# Shaping a nanobody against a LuxR family regulator

Our target was a LuxR family transcriptional regulator from a species of Enterorhabdus, possibly just one domain of the protein. The site in question was a patch of helices and adjoining loops, and the binder was a nanobody of 112 residues.

The target sequence: MLGEIGSQAEAGASTAGSADQLRLQCEAIANTYLLSKREAEVMFFLARGFKSSYVQEKLYVSEGTAKTHIRHIYRKLDVHSQQQLMRLVGTVEL

The starting nanobody: EVQLVESGGGLVQAGGSLRLSCVASGIEVQIAKLAWYRQPPGNERDWVATIYLTSIEYADSVKGRFTVSRDNAKNTLYLQMNSLEPEDTATYYCWDRVRKIWGQGTLVTVSS

Folding the sequences together gives this model.
Amino acid sequence: MLGEIGSQAEAGASTAGSADQLRLQCEAIANTYLLSKREAEVMFFLARGFKSSYVQEKLYVSEGTAKTHIRHIYRKLDVHSQQQLMRLVGTVEL
Amino acid sequence: EVQLVESGGGLVQAGGSLRLSCVASGIEVQIAKLAWYRQPPGNERDWVATIYLTSIEYADSVKGRFTVSRDNAKNTLYLQMNSLEPEDTATYYCWDRVRKIWGQGTLVTVSS
């Protein structure tokens, strides 16, 4: 969370609101595609640009477990990259 | 609870146009996997069109005549039907692929 507050003046003006909005966007997607609780947590990290290693650290899971969650998320959402995932999340209007 | 409610059906002359609506609750139409199906009297349900993320696909029988669109503010999926023919007479259903939920349907009758 603190790492999301950038030094970029224009981005920083809505950083706290952007994090709340992103969380709600991810929740809508998780509901729509029936993601498990753990999958929703992993997706929220991915939507913020974090990679598998950060997921492993924060959720206390192995590399294999993290990759399995990411694969399942991508399958359920029918996306093939983190860039596509981030674009999908960004389309949600609250 | 997810609910889909179709409306806009009615009686129309051949060559005419009609717009159907599917209002959703409990899911976001903007991102859901939704489809239109139709069931002609006495027949099985036929696939009409699917909207999926940024893709829209149509059955060959309706290509060029039917158009799917969304209004995200109203959480509504539309089916614009042009150049209607008597063969288009059916009950039209909205369908959520993920939850396998149907709406109650709306009847379209195309007279010659």

On the target, the site comprised A28, I29, N31, T32, Y33, K76, L77, L88 and T91 in helices, and L34, D78, V92 and E93 in loops. Numbering runs sequentially along each chain, with no antibody scheme.

Every structure and binding outcome you will meet here was computed, not measured. At each step a script mutated the best design so far, which we will call the baseline. The first baseline was the starting nanobody, which had no reliably predicted pose on the target.

## A32→T/K33→Y/R99→S

We began with A32→T/K33→Y/R99→S, a predicted regression from the baseline. These mutations changed two neighbours in the binder's CDR1 and one residue in CDR3, removing two positive charges. Neither parent nor variant settled into a credible pose, so contacts could not explain the difference. The starting design stayed.

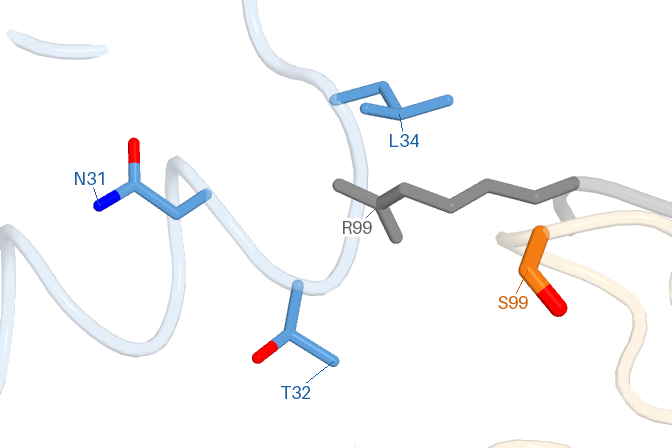
Binder mutation R99→S with target N31, T32 and L34; in the close-ups, the old side chain is gray, the new one orange and the target's residues blue. Throughout, dashed lines are the polar contacts of just the one model drawn; the description keeps to bonds found in a majority of the models.

## E28→S/K33→R/Y52→K

The variant E28→S/K33→R/Y52→K showed a gain in predicted affinity. Now we had a pose to look at. In CDR1, binder R33 lay against target Y33 and hydrogen-bonded to the backbone of target K76, while S28 found no lasting partner. In CDR2, K52 formed a salt bridge with target D78.

Arginine's flat, charged tip suits both an aromatic ring and a backbone carbonyl, but we could not divide the credit among the three mutations. All were carried forward.

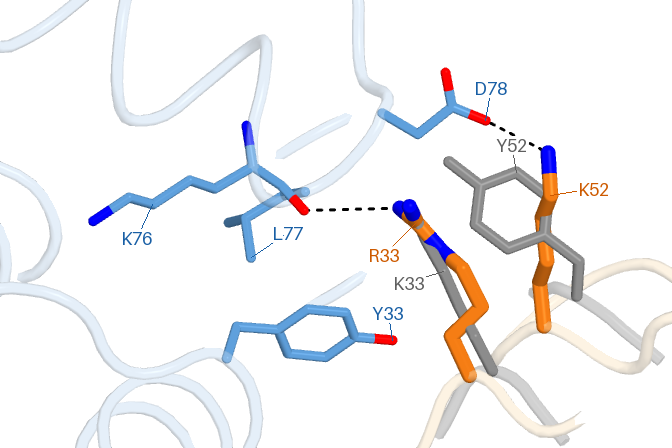
Binder mutations Y52→K and K33→R with target Y33, K76, L77 and D78.

## V98→F

After V98→F, the binder was predicted to bind more loosely. This CDR3 valine had nestled against target Y33 and L34, and with phenylalanine the pose became uncertain. Both side chains are hydrophobic, so the likely trouble was fitting a large ring where a compact branch had sat. We kept valine.

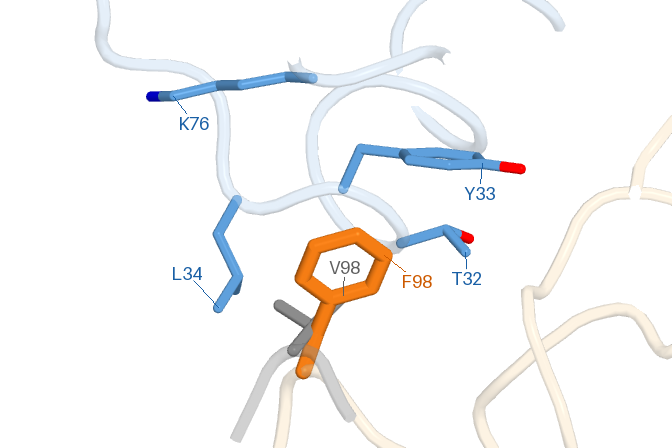
Binder mutation V98→F with target T32, Y33, L34 and K76.

## S28→L

S28→L came out as a predicted improvement on the baseline. Where serine had made no steady contact, leucine rested on target A28, and its backbone hydrogen-bonded to target T32. Its neighbours joined in: the backbone of binder G26 bonded to target N31, and binder I27 met target T32.

Covering the alanine's small nonpolar surface plausibly helped seat this stretch of CDR1. Notice that the gain came even though binder K52 lost its salt bridge to target D78. L28 entered the baseline.

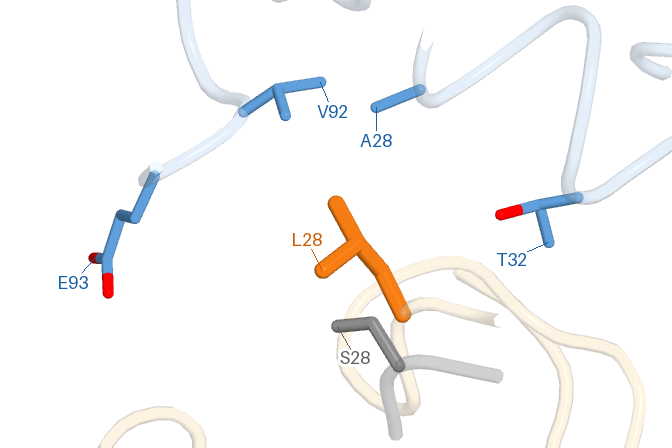
Binder mutation S28→L with target A28, T32, V92 and E93.

## R99→F

With R99→F, we saw a loss in computed affinity. The CDR3 arginine had hydrogen-bonded to target N31 and to the backbone of target N31 and T32, while leaning on target L34. Phenylalanine, with no donors in its side chain, kept only the L34 contact, and the bond from binder G26 to target N31 vanished too. In this background, those polar contacts may have been worth more than the ring offered. The baseline was unchanged.

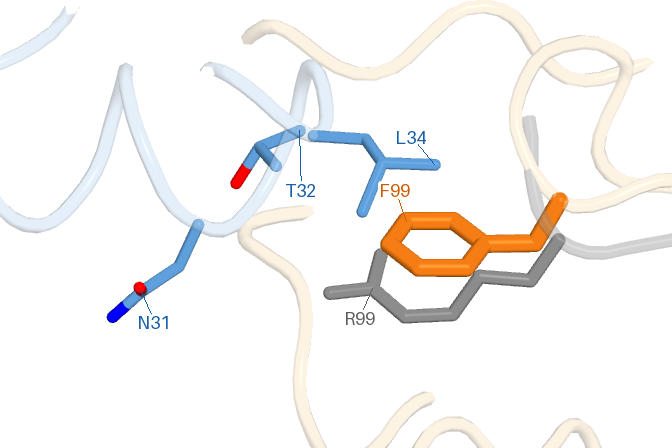
Binder mutation R99→F with target N31, T32 and L34.

## I27→S

After I27→S, the model suggested weaker binding. Isoleucine in CDR1 had pressed against target T32, whereas the shorter serine only grazed it. Threonine offers a methyl group as well as a hydroxyl, and leaving that surface less covered probably accounted for the loss. Isoleucine stayed.

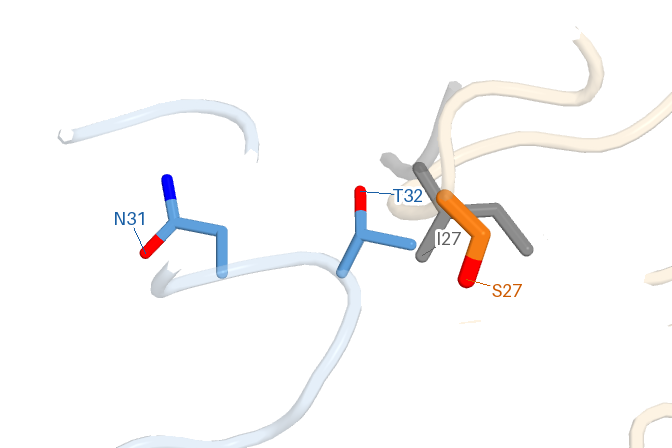
Binder mutation I27→S with target N31 and T32.

## L53→Q

L53→Q gave essentially no predicted change from the baseline. The CDR2 leucine had touched target L88; glutamine instead hydrogen-bonded to target Y33 and the backbone of target L77. Apparently this was an even trade, a useful reminder that new hydrogen bonds must pay for the water they displace and the packing they replace. We retained leucine.

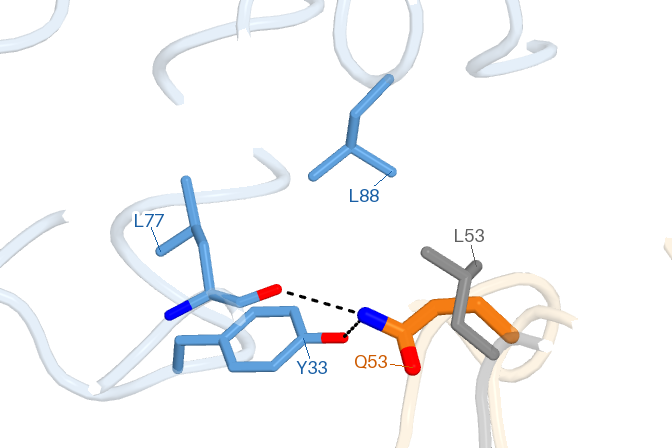
Binder mutation L53→Q with target Y33, L77 and L88.

## I27→Y/L28→Y/R99→T

The variant I27→Y/L28→Y/R99→T showed a large loss in predicted affinity. Binder I27 and L28 had covered target T32 and A28, and R99 had bonded around target N31. Afterwards, no dependable pose remained. Two tyrosines may have crowded the helix, or threonine may have been too short to stand in for arginine; this step could not tell us. None was kept.

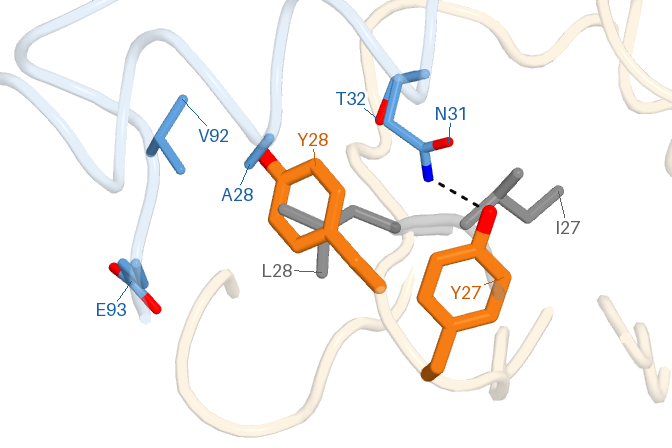
Binder mutations L28→Y and I27→Y with target A28, N31, T32, V92 and E93.

## I27→T/R33→Y

After I27→T/R33→Y, the binder was expected to bind far more loosely. It could no longer be placed with confidence. Threonine offered less nonpolar surface to target T32, and tyrosine lacked the charged tip with which binder R33 had lain by target Y33 and reached the K76 backbone. Either could have mattered, and both were dropped.

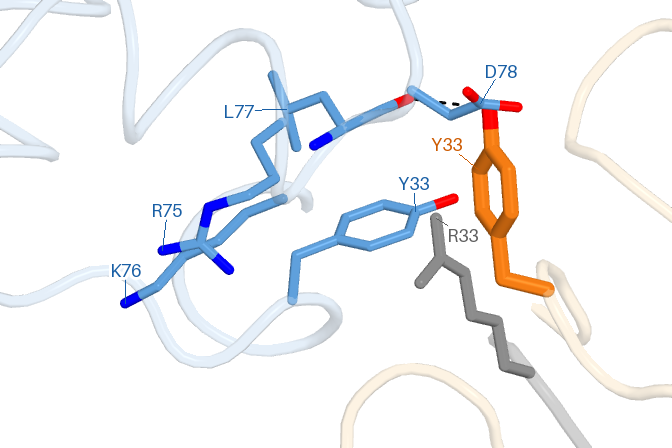
Binder mutation R33→Y with target Y33, R75, K76, L77 and D78.

## A32→Y/R33→P

A32→Y/R33→P was a large predicted regression from the baseline. Binder A32 had only brushed target T32, while R33 had engaged target Y33 and K76. The variant had no clear pose. Proline removed arginine's donors and constrained the backbone, and tyrosine added bulk next door, so either might have disrupted CDR1. The baseline stood.

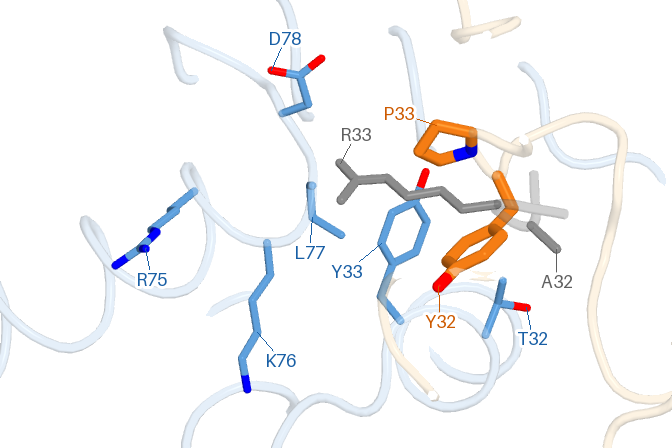
Binder mutations R33→P and A32→Y with target T32, Y33, R75, K76, L77 and D78.

## I31→P

For I31→P, computed affinity fell sharply. This CDR1 isoleucine had fitted against target I29, T32 and Y33, with a backbone hydrogen bond to that tyrosine. With proline, the pose was lost. Proline has a shorter reach and no backbone NH, so it could plausibly have upset both the packing and the loop's hydrogen bonding. We kept I31.

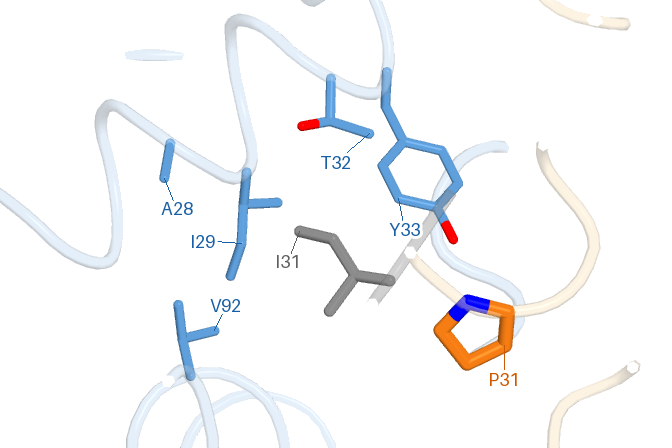
Binder mutation I31→P, with the variant laid onto the earlier design's pose, beside target A28, I29, T32, Y33 and V92.

## I31→F

After I31→F, the predicted binding was much weaker. Phenylalanine preserved the backbone NH and the hydrophobic character, yet no reliable pose survived. Taken with proline, this suggested that the space among target I29, T32 and Y33 was selective for shape, and that isoleucine's branched chain matched it. Again I31 stayed.

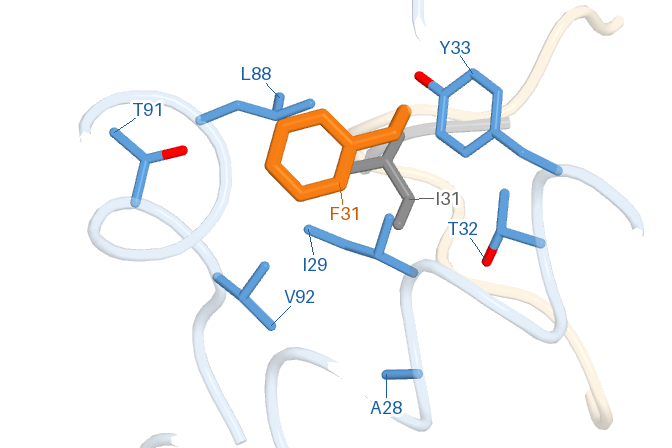
Binder mutation I31→F with target A28, I29, T32, Y33, L88, T91 and V92.

## T54→K

T54→K was a predicted improvement on the baseline. Neither threonine nor lysine at this CDR2 position made a steady contact with the target, so the contacts did not explain the result. An effect on loop shape or longer-range electrostatics was possible, but remained a guess. K54 was carried forward.

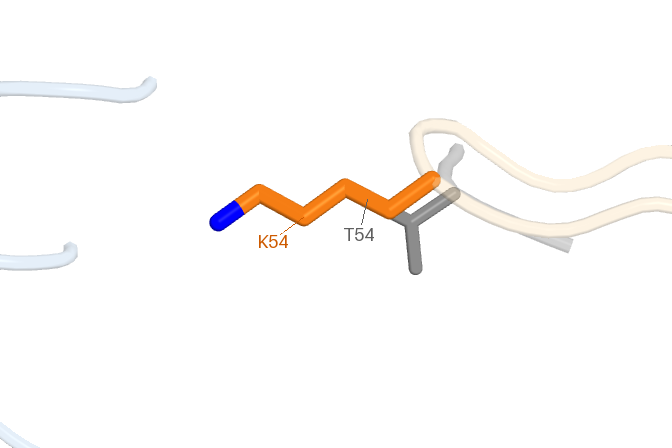
Binder mutation T54→K, with no target residue close enough to be drawn.

## G26→E/V98→S/R99→D

The variant G26→E/V98→S/R99→D suffered a large loss in modelled affinity. The binder's G26 backbone and R99 had bonded to target N31, and V98 and R99 had covered target L34; now the pose was unresolved. The mutations replaced a flexible glycine, added two negative charges and made a hydrophobic contact polar. Any of these might have hurt, and all were discarded.

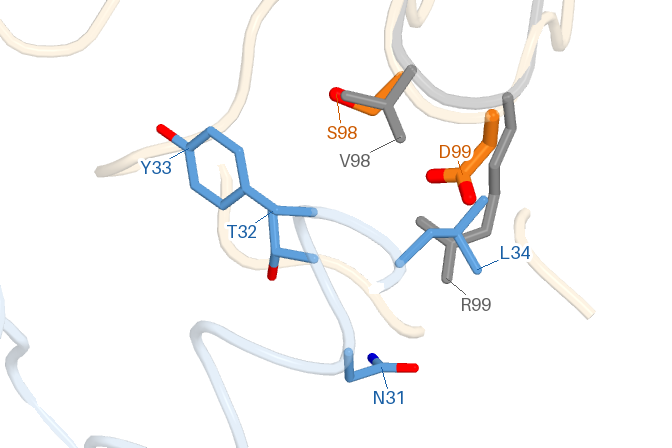
Binder mutations V98→S and R99→D, with the variant laid onto the earlier design's pose, beside target N31, T32, Y33 and L34.

## I56→L/R99→F

After I56→L/R99→F, the binder was predicted to bind more tightly. Position 56 in CDR2 had no stable target contact as either isoleucine or leucine. Binder F99 behaved as before: it lay against target L34, while arginine's hydrogen bonds and the bond from binder G26 to target N31 disappeared.

Remember that R99→F alone had been a predicted loss. This time it came with L56, on a baseline that already held K54, and the contacts did not explain the reversal. Evidently those hydrogen bonds were dispensable in some backgrounds. Both mutations joined the baseline, with neither singled out for credit.

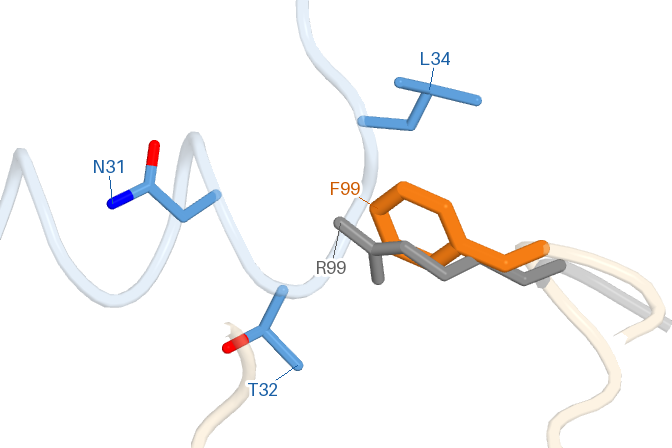
Binder mutation R99→F with target N31, T32 and L34.

## Q30→R/I31→L/A32→L

Q30→R/I31→L/A32→L brought a steep predicted regression from the baseline. Binder Q30 had hydrogen-bonded to the backbone of target T91 and E93 while lying along V92 and E93. Binder I31 by now also reached target V92, and A32 still skimmed target T32. Changing all three left no trustworthy pose, perhaps because this closely fitted run of CDR1 could not absorb the new shapes. None was retained.

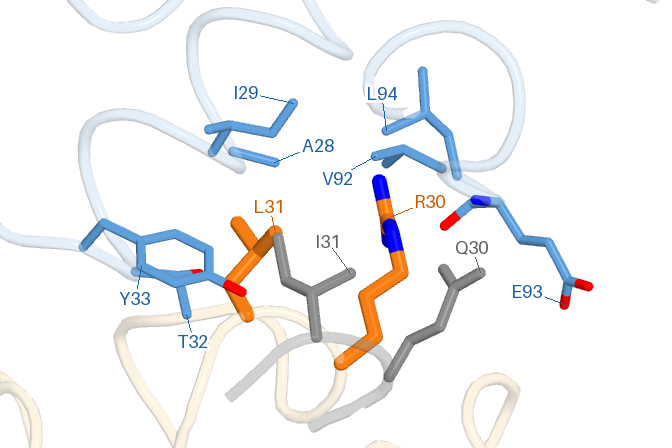
Binder mutations I31→L and Q30→R, with the variant laid onto the earlier design's pose, beside target A28, I29, T32, Y33, V92, E93 and L94.

## R33→K/V98→F

The variant R33→K/V98→F showed a major loss in predicted affinity. Binder R33 and V98 had both touched target Y33, with R33 also bonding to the K76 backbone, and the variant could not be reliably positioned. Lysine kept the charge but lacked arginine's flat tip. However, V98→F alone had already unsettled an earlier pose, so we could not pin this on lysine. The baseline held.

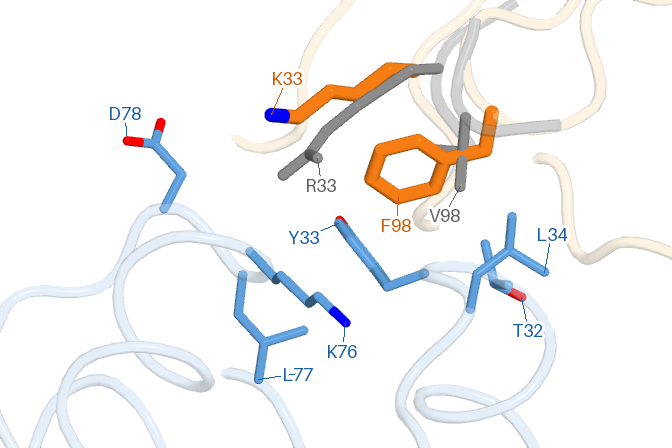
Binder mutations V98→F and R33→K with target T32, Y33, L34, K76, L77 and D78.

## Q30→P

After Q30→P, the binder was modelled as binding far more weakly. Glutamine had rested along target V92 and E93, bonding to the backbone of T91 and E93, and with proline no convincing pose was found. Losing the side-chain amide, stiffening CDR1, or both, probably explained it. Glutamine stayed.

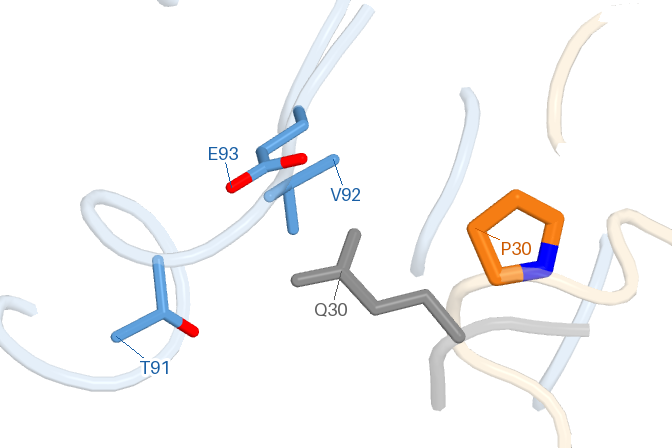
Binder mutation Q30→P with target T91, V92 and E93.

## R33→E

R33→E was a large predicted step down from the baseline. Glutamate still lay against target Y33, but the hydrogen bond to the target K76 backbone was gone. A carboxylate cannot donate to a carbonyl, and nearby target D78 may have repelled it. Touching the tyrosine was apparently not enough, and we kept arginine.

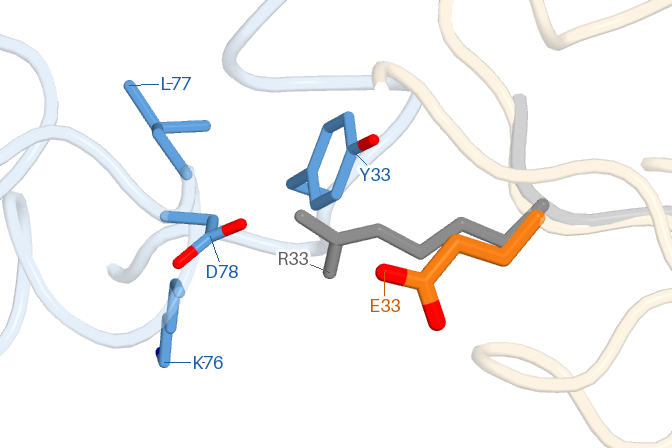
Binder mutation R33→E with target Y33, K76, L77 and D78.

## The design we ended with

The best design overall carried E28→L/K33→R/Y52→K/T54→K/I56→L/R99→F. It was predicted to bind far better than the starting nanobody, with a confidently modelled interface.

Its sequence: EVQLVESGGGLVQAGGSLRLSCVASGILVQIARLAWYRQPPGNERDWVATIKLKSLEYADSVKGRFTVSRDNAKNTLYLQMNSLEPEDTATYYCWDRVFKIWGQGTLVTVSS

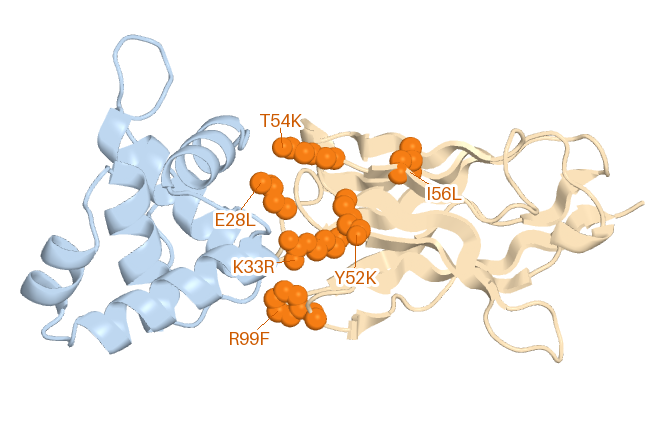
The whole final complex, with the target pale blue, the binder pale orange and the side chains that differ from the start as orange spheres.

## What this target wants from a binder

The predictions favored an interface carried mainly by CDR1. They preferred aliphatic side chains along the target helix: binder I27 against target T32, L28 against target A28, and I31 among target I29, T32, Y33 and V92. They also favored polar groups able to bond to the target's backbone, namely binder Q30 at target T91 and E93, and binder R33 at target K76, beside the ring of Y33. Framework N72 added a hydrogen bond to target E93, though its contribution was never tested.

In CDR3, the predictions favored compact V98 against target Y33 and L34. Position 99 covered target L34 as either arginine or phenylalanine, and the better choice depended on the rest of the binder. In CDR2, position 53 tolerated leucine or glutamine, while K52, K54 and L56 were kept without direct contacts in the final model.

The clearest things to avoid, by these predictions, were proline at binder positions 30 and 31, phenylalanine at 31 or 98, serine at 27 and glutamate at 33. The modelled site favored well-fitted side chains over bigger ones, with hydrogen-bond donors placed where the target's backbone could accept them.